# A minibinder at the surface of a streptococcal DUF5085 protein

The target was a DUF5085 domain-containing protein from Streptococcus, possibly a single domain of it.

Target sequence: MISYNQSIHEMNVVSCLYQVNLSDLSVAFNDFITNITSAGYTIAGQLFYSINSDLNQTENMIVELFVPIEEDTCKLDDRFVFRTYFQLTDLMATRANGDTERDFSEAIQILINEIVDKNLTVKTPTFYKVYLTDNGDTFTDIMIGVRG

Starting binder sequence: RFDIDRFYEELRKEFSLPQLIGFQYYLAHFQRSGAQEFADAMLRLLRKLPDPEYAERFERDYIAAR

Folding the sequences together gives this model.
């Protein structure tokens, strides 16, 4: 199922670009959060990320990590970007049917097929937002901004 | 003498990426606040693993020892 007109709207978002292999993505997440919390900032919302490089690339991926913080300012080194507002609109989204790389690839293919079938224009990289349920299950919404 | 960094490296072999992201999120909150809600959330994630020893070690040697 594809949902249209979805959005990402967060306040006080810290972000950082990483160049990593897919197998090291979790190391990038750990580095990102550790730098923020060690500097004394408080995580306020769910992490989300984008893949800014080619989606079939598994080496030297360009990934941008995002997290809302409680504070309204952020003083970290120049690799980190702080935005008081982060908003993306017009997102087309689908939920991955599981947590594996294959499950994510299948979800991405669903979005690509819709883009082709409806002749849509892509406006953003692909975004991933992970959700946790109270019983410890995870699901991931995969989103891409479109026009048209 | 619980080594959280070594434990995280073990989990990288066991968890999917979404599970690792969730664990890290709750760990950061637990380290800052000590709130039981975050410890419970981490334990729920660990209990999804087939090997029960991960949750048992974490609860005994990290959470209870703080």
């Amino acid at each position: 199922m594809i949902s249209y007109n979805q959005s990402i709207h967060e306040m006080n978002v810290v972000s950082c670009l990483y160049q990593v292999n897919l197998s090291d993505l979790s190391v990038a997440f750990n580095d990102f959060i550790t730098n923020i919390t060690s500097a004394g900032y408080t995580i306020a919302g769910q992490l989300f990320y984008s893949i800014n490089s080619d989606l079939n690339q598994t080496e030297n991926m360009i990934v941008e990590l995002f997290v809302p913080i409680e504070e309204d300012t952020c003083k970290l080194d120049d690799r980190f970007v702080f935005r008081t507002y982060f908003q993306l609109t017009d997102l087309m989204a689908t939920r991955a049917n599981g947590d594996t790389e294959r499950d994510f690839s299948e979800a991405i293919q669903i979005l690509i097929n819709e883009i082709v079938d409806k002749n849509l224009t892509v406006k953003t990289p692909t975004f991933y937002k992970v959700y946790l349920t109270d019983n410890g299950d995870t699901f991931t919404d995969i989103m891409i901004g479109v026009r048209g | 003498r619980f080594d959280i960094d070594r434990f995280y490296e073990e989990l990288r072999k066991e968890f999917s990426l979404p599970q690792l992201i969730g664990f890290q999120y709750y760990l950061a909150h637990f380290q800052r606040s000590g709130a039981q809600e975050f410890a419970d959330a981490m334990l729920r994630l660990l209990r999804k693993l087939p090997d029960p020893e991960y949750a048992e070690r974490f609860e005994r040697d990290y959470i209870a020892a703080r």

All structures and effects on binding described here came from computation rather than measurement.

## The second helix and its neighbours

The first trial made the replacement Pro18Val early in the binder's second helix, where proline lay against target Asp99, Phe104, Val130 and Thr138. This tended to worsen predicted binding. The variant could not be placed reliably on the target, but proline's compact, rigid ring may have suited both the site and the helix's opening turn.

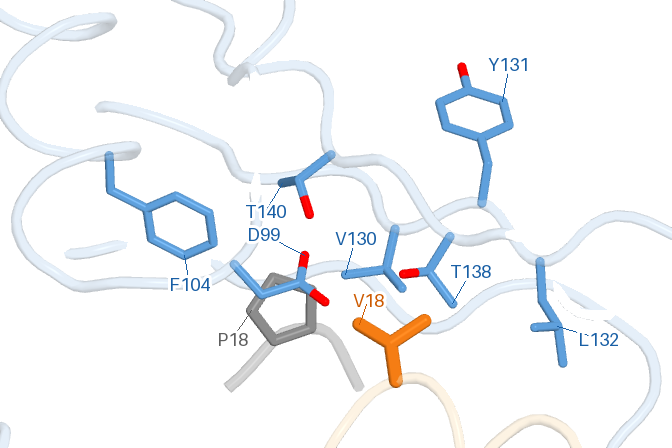
Pro18Val near target Asp99, Phe104, Val130 and Thr138, with the old side chain gray, the new one orange and target residues blue. Only one of the repeated predictions is pictured each time, with dashes for its possible hydrogen bonds; the text counts only contacts that most of the models share.

Leu17Met altered the adjacent binder residue, which touched target Leu25, Ser26 and Phe29. Relative to the working design, still the starting sequence, predicted affinity was lowered. No dependable bound structure emerged; flexible methionine perhaps fitted this largely nonpolar patch less snugly than branched leucine.

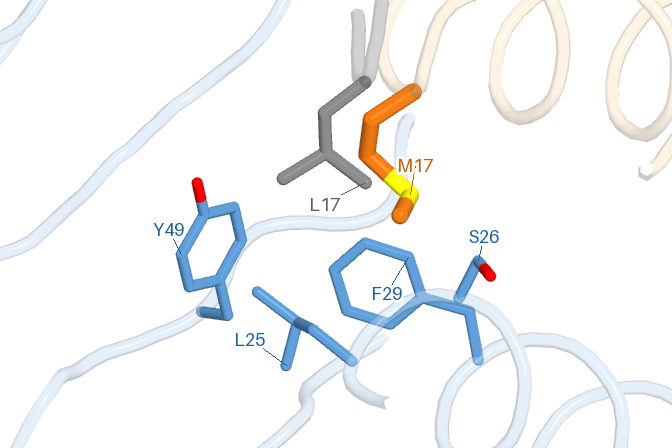
Leu17Met beside target Leu25, Ser26, Phe29 and Tyr49.

In the binder's first helix, Arg12His replaced an arginine that formed a salt bridge with target Asp24 and hydrogen bonds to Ser26 and the Ser23 backbone. The variant was predicted to perform worse than the working design. Its placement was uncertain, though a shorter, mostly neutral histidine would probably struggle to maintain those links.

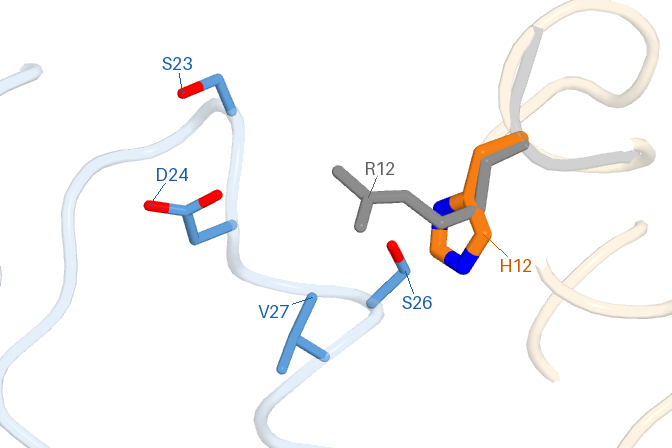
Arg12His, overlaid on the earlier design's pose, near target Ser23, Asp24 and Ser26.

Tyr25Gln removed a second-helix ring that rested on target Ile43, Gly45 and Leu47. With it, the binder's modelled hold loosened. The new contacts could not be established, leaving it unclear whether the ring was missed or glutamine itself fitted poorly.

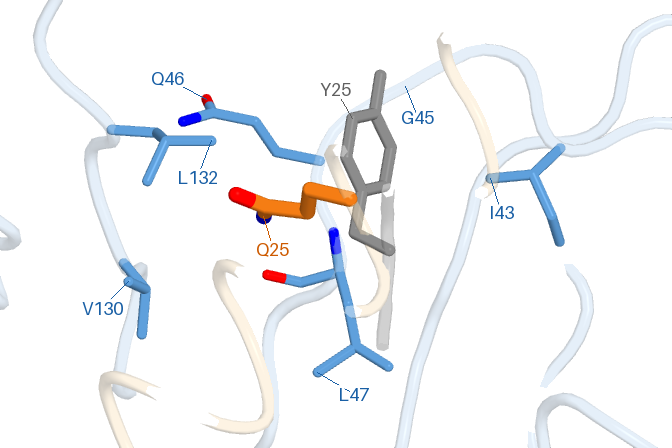
Tyr25Gln beside target Ile43, Gly45, Gln46 and Leu47.

Arg12Ser and Gln24Thr together shortened the arginine facing target Ser23, Asp24 and Ser26 and a second-helix glutamine hydrogen-bonded to target Asn30. The pair tended to weaken computed binding and gave no trustworthy complex. Lost reach was a plausible cause, but neither replacement could be blamed individually.

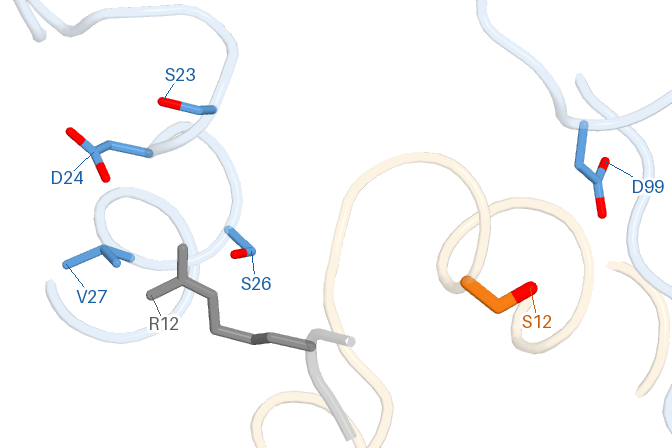
Arg12Ser, overlaid on the earlier design's pose, near target Ser23, Asp24 and Ser26.

Gly22Leu added a side chain midway along the second helix, where glycine only grazed target Leu132. Predicted affinity was raised greatly, and the variant became the working design. Leucine settled against target Val130, Leu132 and Thr138, probably burying nonpolar strand surface that glycine had left uncovered. Binder Tyr25 and Arg44 gained hydrogen bonds to the backbones of target Gly45 and Thr133, respectively, and binder Leu45 reached target Leu132, although some packing elsewhere was lost.

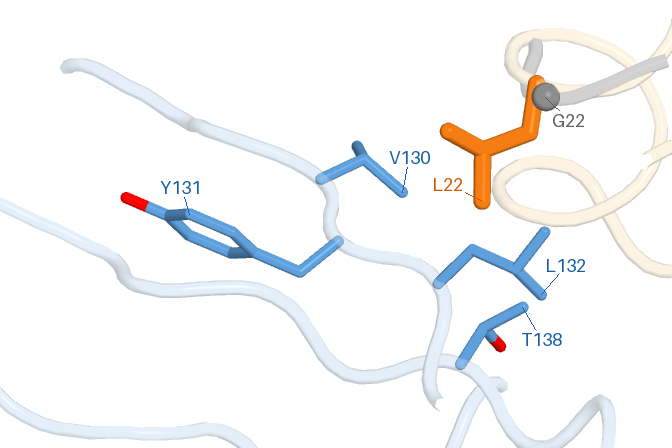
Gly22Leu among target Val130, Tyr131, Leu132 and Thr138.

Pro18Tyr and Gln19Thr changed the proline lying on target Asp99 and Phe104 and a glutamine that merely brushed target Asp99 and Thr138. This variant was predicted to perform far worse than the working design. No reliable binding arrangement was found. Tyrosine may have crowded the proline's site, although the threonine could also have contributed.

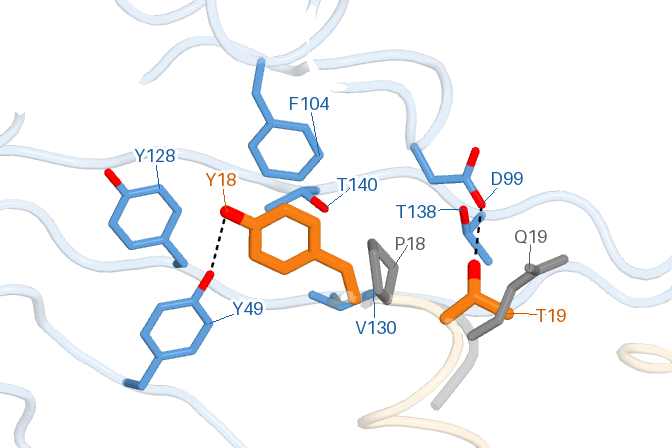
Pro18Tyr and Gln19Thr near target Asp99, Phe104, Val130 and Thr138.

## The target hairpin around Leu132

Lys48Ser shortened a lysine in the binder's third helix that lay against target Gly136 and formed a salt bridge with Asp137. The predicted hold loosened sharply. Serine scarcely reached Gly136, and binder Arg44 lost its hydrogen bond to the target Asp134 backbone. A side chain this small apparently left the hairpin's turn poorly supported.

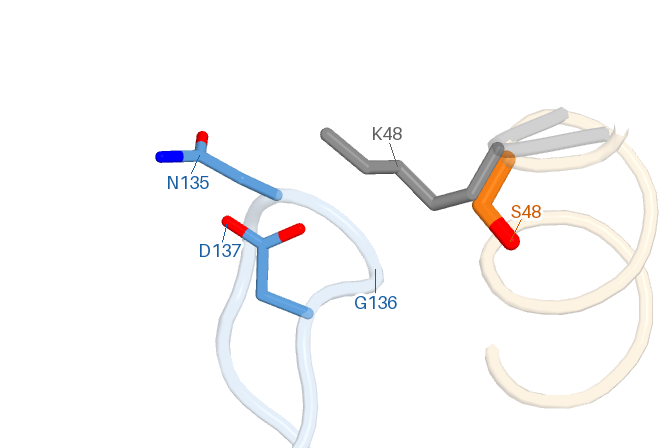
Lys48Ser beside target Asn135, Gly136 and Asp137.

Next came Leu22Phe, which enlarged the binder residue covering target Val130, Leu132 and Thr138, and which tended to worsen modelled binding. The ring met target Val130, Tyr131 and Leu132 but not Thr138. Binder Arg44 lost its hydrogen bond to target Thr133, while binder Arg12 gained polar contacts. The rigid ring may have seated the binder differently, suggesting that shape mattered alongside hydrophobicity.

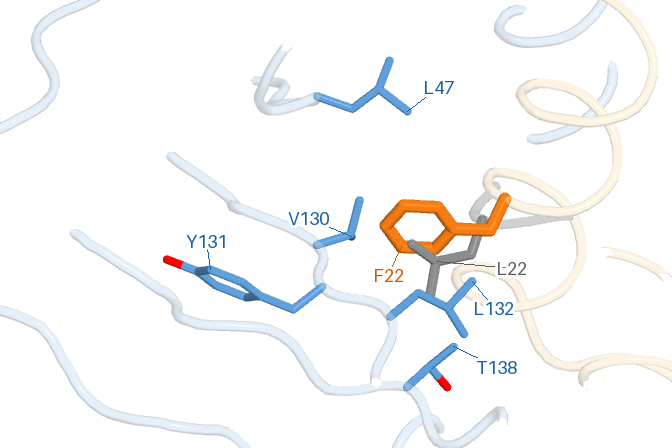
Leu22Phe among target Val130, Tyr131, Leu132 and Thr138.

Leu45Val trimmed the third-helix leucine that touched target Leu132. Relative to the working design, computed affinity fell steeply. Valine still touched Leu132, but binder Gln24 moved from target Asn30 toward Phe29, and binder Tyr25 lost its hydrogen bond to target Gly45. Local contacts did not explain the loss; valine's shorter reach or lower helix propensity may have disturbed the wider fit.

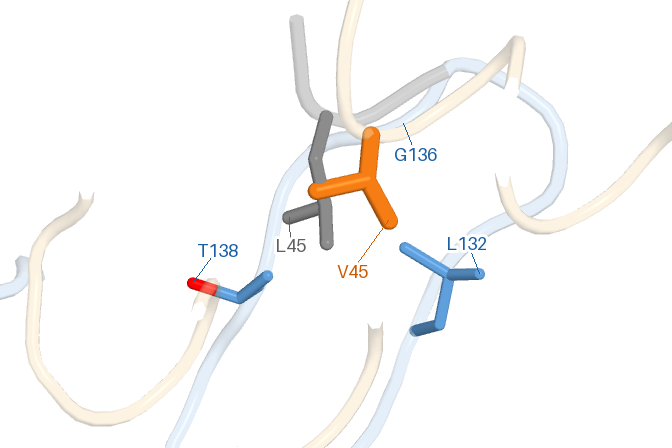
Leu45Val near target Leu132, Gly136 and Thr138.

## The target helix and the Ile43 loop

Leu20Met and Gln24Ile changed two second-helix residues: leucine touched target Ser26, while glutamine hydrogen-bonded to target Asn30 and lay against Ile33. The variant was predicted to outperform the working design, and both replacements were carried forward. Methionine retained the Ser26 contact, and isoleucine gave up the hydrogen bond while packing against target Phe29, Asn30 and Ile33. Better nonpolar coverage of this helix was a likely reason, though neither replacement was tested alone.

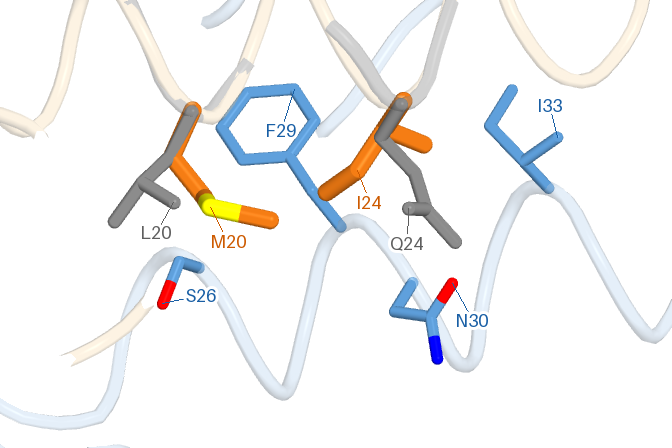
Gln24Ile and Leu20Met along target Ser26, Phe29, Asn30 and Ile33.

Farther along the second helix, His29Arg replaced a histidine resting on target Ile43. The modelled hold tightened, and arginine joined the working design. It packed against target Ile43 and Ala44 and hydrogen-bonded to the Ile43 backbone. Its length and hydrogen-bond donors probably suited the exposed backbone of this loop.

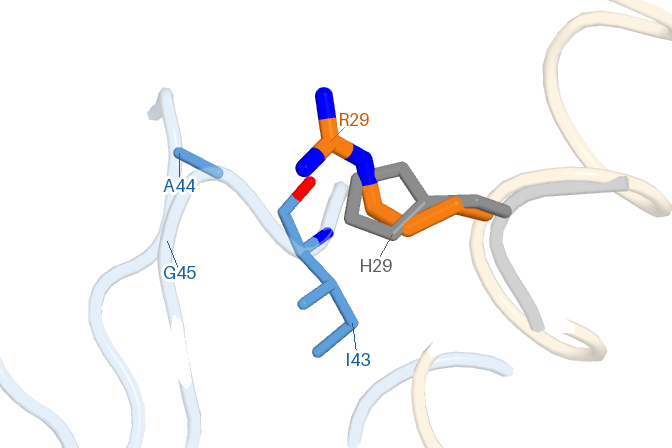
His29Arg beside target Ile43, Ala44 and Gly45.

## The flanking helices and the target loops

Lys48Tyr exchanged the lysine contacting target Gly136 and Asp137 for an aromatic residue. This tended to leave predicted binding alone, and lysine was retained. Tyrosine lay against both target residues without a salt bridge, while binder Tyr26 gained a hydrogen bond to target Gln46. Taken with the serine result, this suggested that reaching the turn mattered more than carrying a charge.

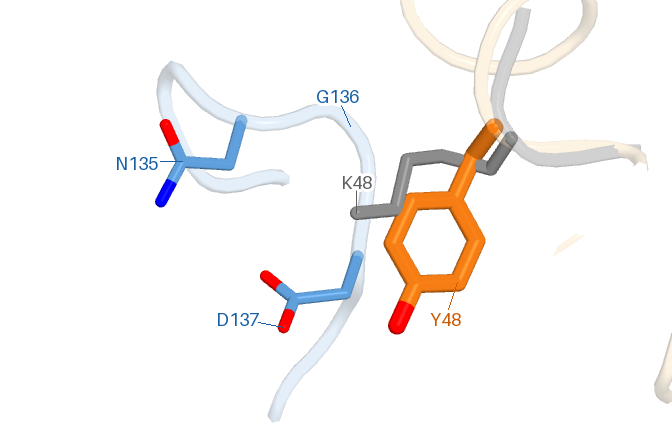
Lys48Tyr beside target Asn135, Gly136 and Asp137.

Tyr8Ile was paired with Arg29Lys. The first-helix tyrosine had touched target Asn30 and hydrogen-bonded to the Ser26 backbone, while the arginine had engaged target Ile43 and Ala44. Predicted affinity was essentially neither raised nor lowered, and neither replacement was kept. Isoleucine only skimmed Asn30, whereas lysine preserved the Ile43 packing and backbone hydrogen bond, apparently standing in for arginine.

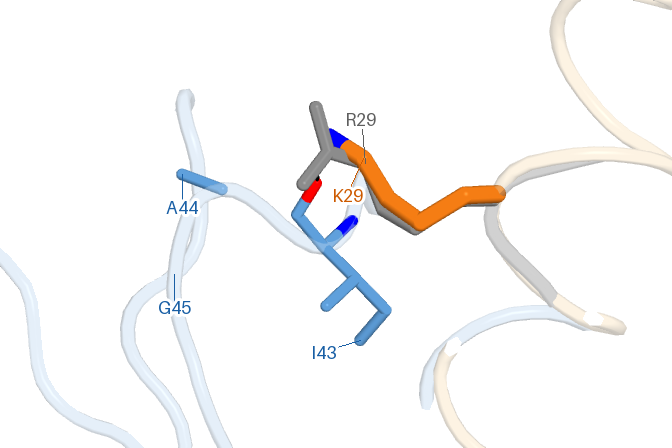
Arg29Lys beside target Ile43, Ala44 and Gly45.

Tyr8Leu and Lys48Arg altered the same tyrosine, beside target Ser26 and Asn30, and the lysine paired with target Asp137. In the predictions, the variant performed on par with the working design, which remained in place. Leucine made little contact with Asn30, while arginine kept both the salt bridge and the packing against target Gly136, as expected of another long, positive side chain.

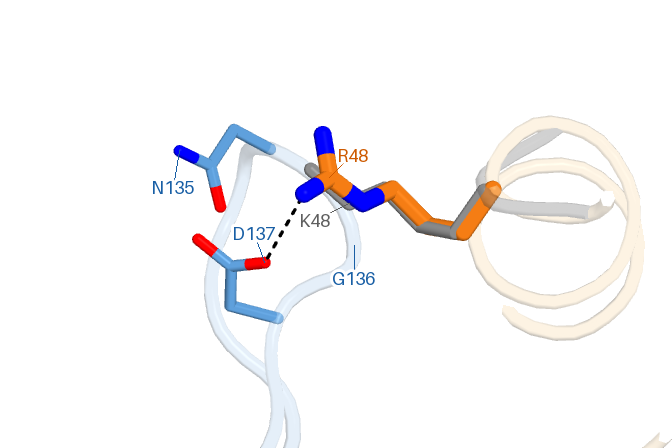
Lys48Arg beside target Asn135, Gly136 and Asp137.

Met42Leu changed a third-helix residue with no persistent target contact. The computed hold was about unchanged, and methionine stayed. Leucine likewise made no lasting contact, so this conservative exchange was probably tolerated because it lay off the binding surface, despite some rearranged contacts elsewhere.

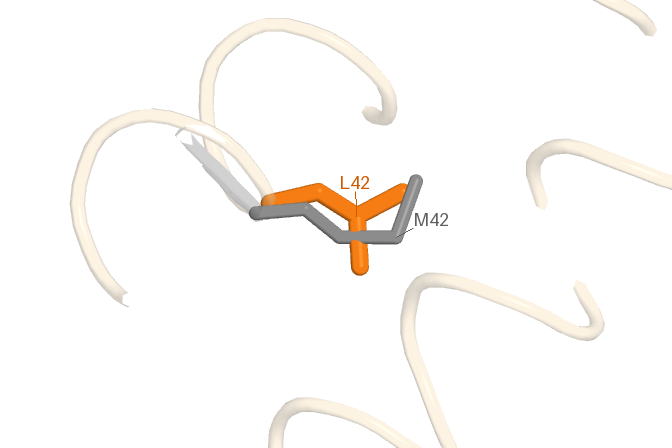
Met42Leu, with no target residue near enough to be drawn.

Tyr25Phe and Arg29Phe replaced the tyrosine spanning target Ile43, Gly45, Gln46 and Leu47 and the arginine engaging target Ile43 and Ala44. Together they tended to worsen predicted binding. Binder Phe25 kept the tyrosine's packing partners, but binder Phe29 retained only packing against Ile43, losing the backbone hydrogen bond and the Ala44 contact. That pointed toward position 29, without isolating it as the cause.

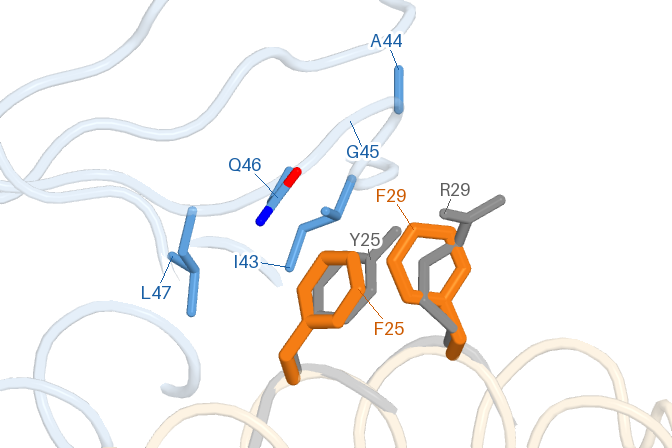
Tyr25Phe and Arg29Phe along target Ile43 through Leu47.

Tyr25Asn and Arg44Thr shortened that same tyrosine and a third-helix arginine hydrogen-bonded to the backbones of target Thr133 and Asp134. Modelled affinity stayed about level, and the pair was not adopted. Asparagine touched target Leu47 and hydrogen-bonded to the Gly45 backbone, threonine only grazed the hairpin turn, and binder Arg29 lost its hydrogen bond to target Ile43. Asparagine's bond may have compensated in part, but the contacts did not fully explain this tolerance.

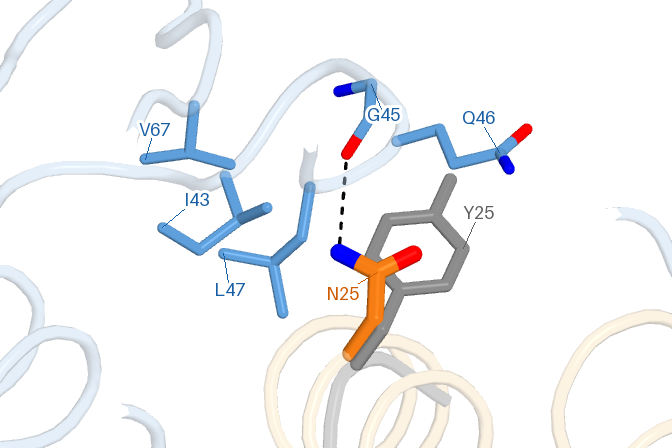
Tyr25Asn near target Ile43, Gly45, Gln46 and Leu47.

Tyr8Ile, now on its own, removed the ring that touched target Asn30 and hydrogen-bonded to the Ser26 backbone. The variant was predicted to perform about as well as the working design and was not carried forward. Isoleucine again hardly reached Asn30, suggesting that the tyrosine's contacts contributed little overall.

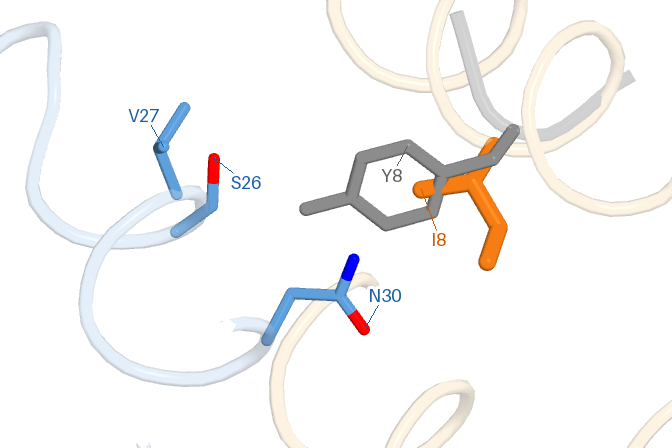
Tyr8Ile near target Ser26, Val27 and Asn30.

## The interface as a whole

The best design carried Leu20Met, Gly22Leu, Gln24Ile and His29Arg. It was predicted to bind far better than the starting design, and its interface was modelled with confidence.

Final binder sequence: RFDIDRFYEELRKEFSLPQMILFIYYLARFQRSGAQEFADAMLRLLRKLPDPEYAERFERDYIAAR

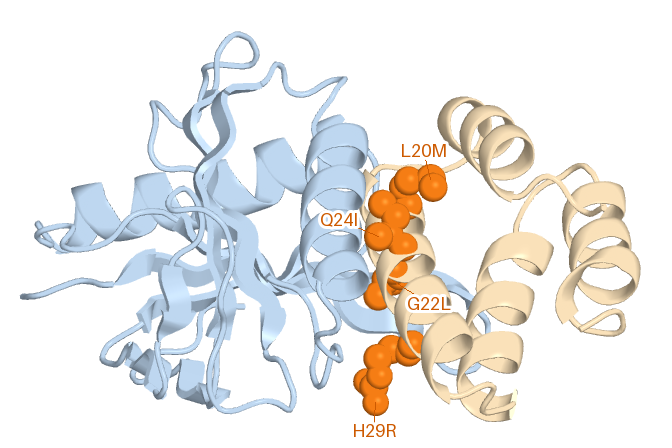
The final complex, with the target pale blue, the binder pale orange and side chains that differ from the start as orange spheres.

The predictions favored a largely nonpolar face on the binder's second helix. Its clearest preference was for leucine at position 22, covering target Val130, Leu132 and Thr138. Binder Leu17 and Pro18 were best retained, and Met20 with Ile24 suited the target helix as a pair. Binder Ile21 also lay in this face, against target Phe29, Leu47 and Tyr49, but was never varied.

Around that face, the predictions favored arginine or lysine at binder position 29 for the target's Ile43 loop, leucine at 45 beside target Leu132, and a long side chain at 48 (lysine, arginine or tyrosine) reaching target Gly136 and Asp137. Binder positions 8 and 42 accepted the aliphatic replacements tried. Position 25 accepted asparagine alongside Arg44Thr, although glutamine had fared worse in the starting design. The predictions chiefly argued against leaving position 22 bare or giving it phenylalanine, shortening 45 or 48, replacing Arg12 with histidine, disturbing the start of the second helix, and placing phenylalanine at both 25 and 29.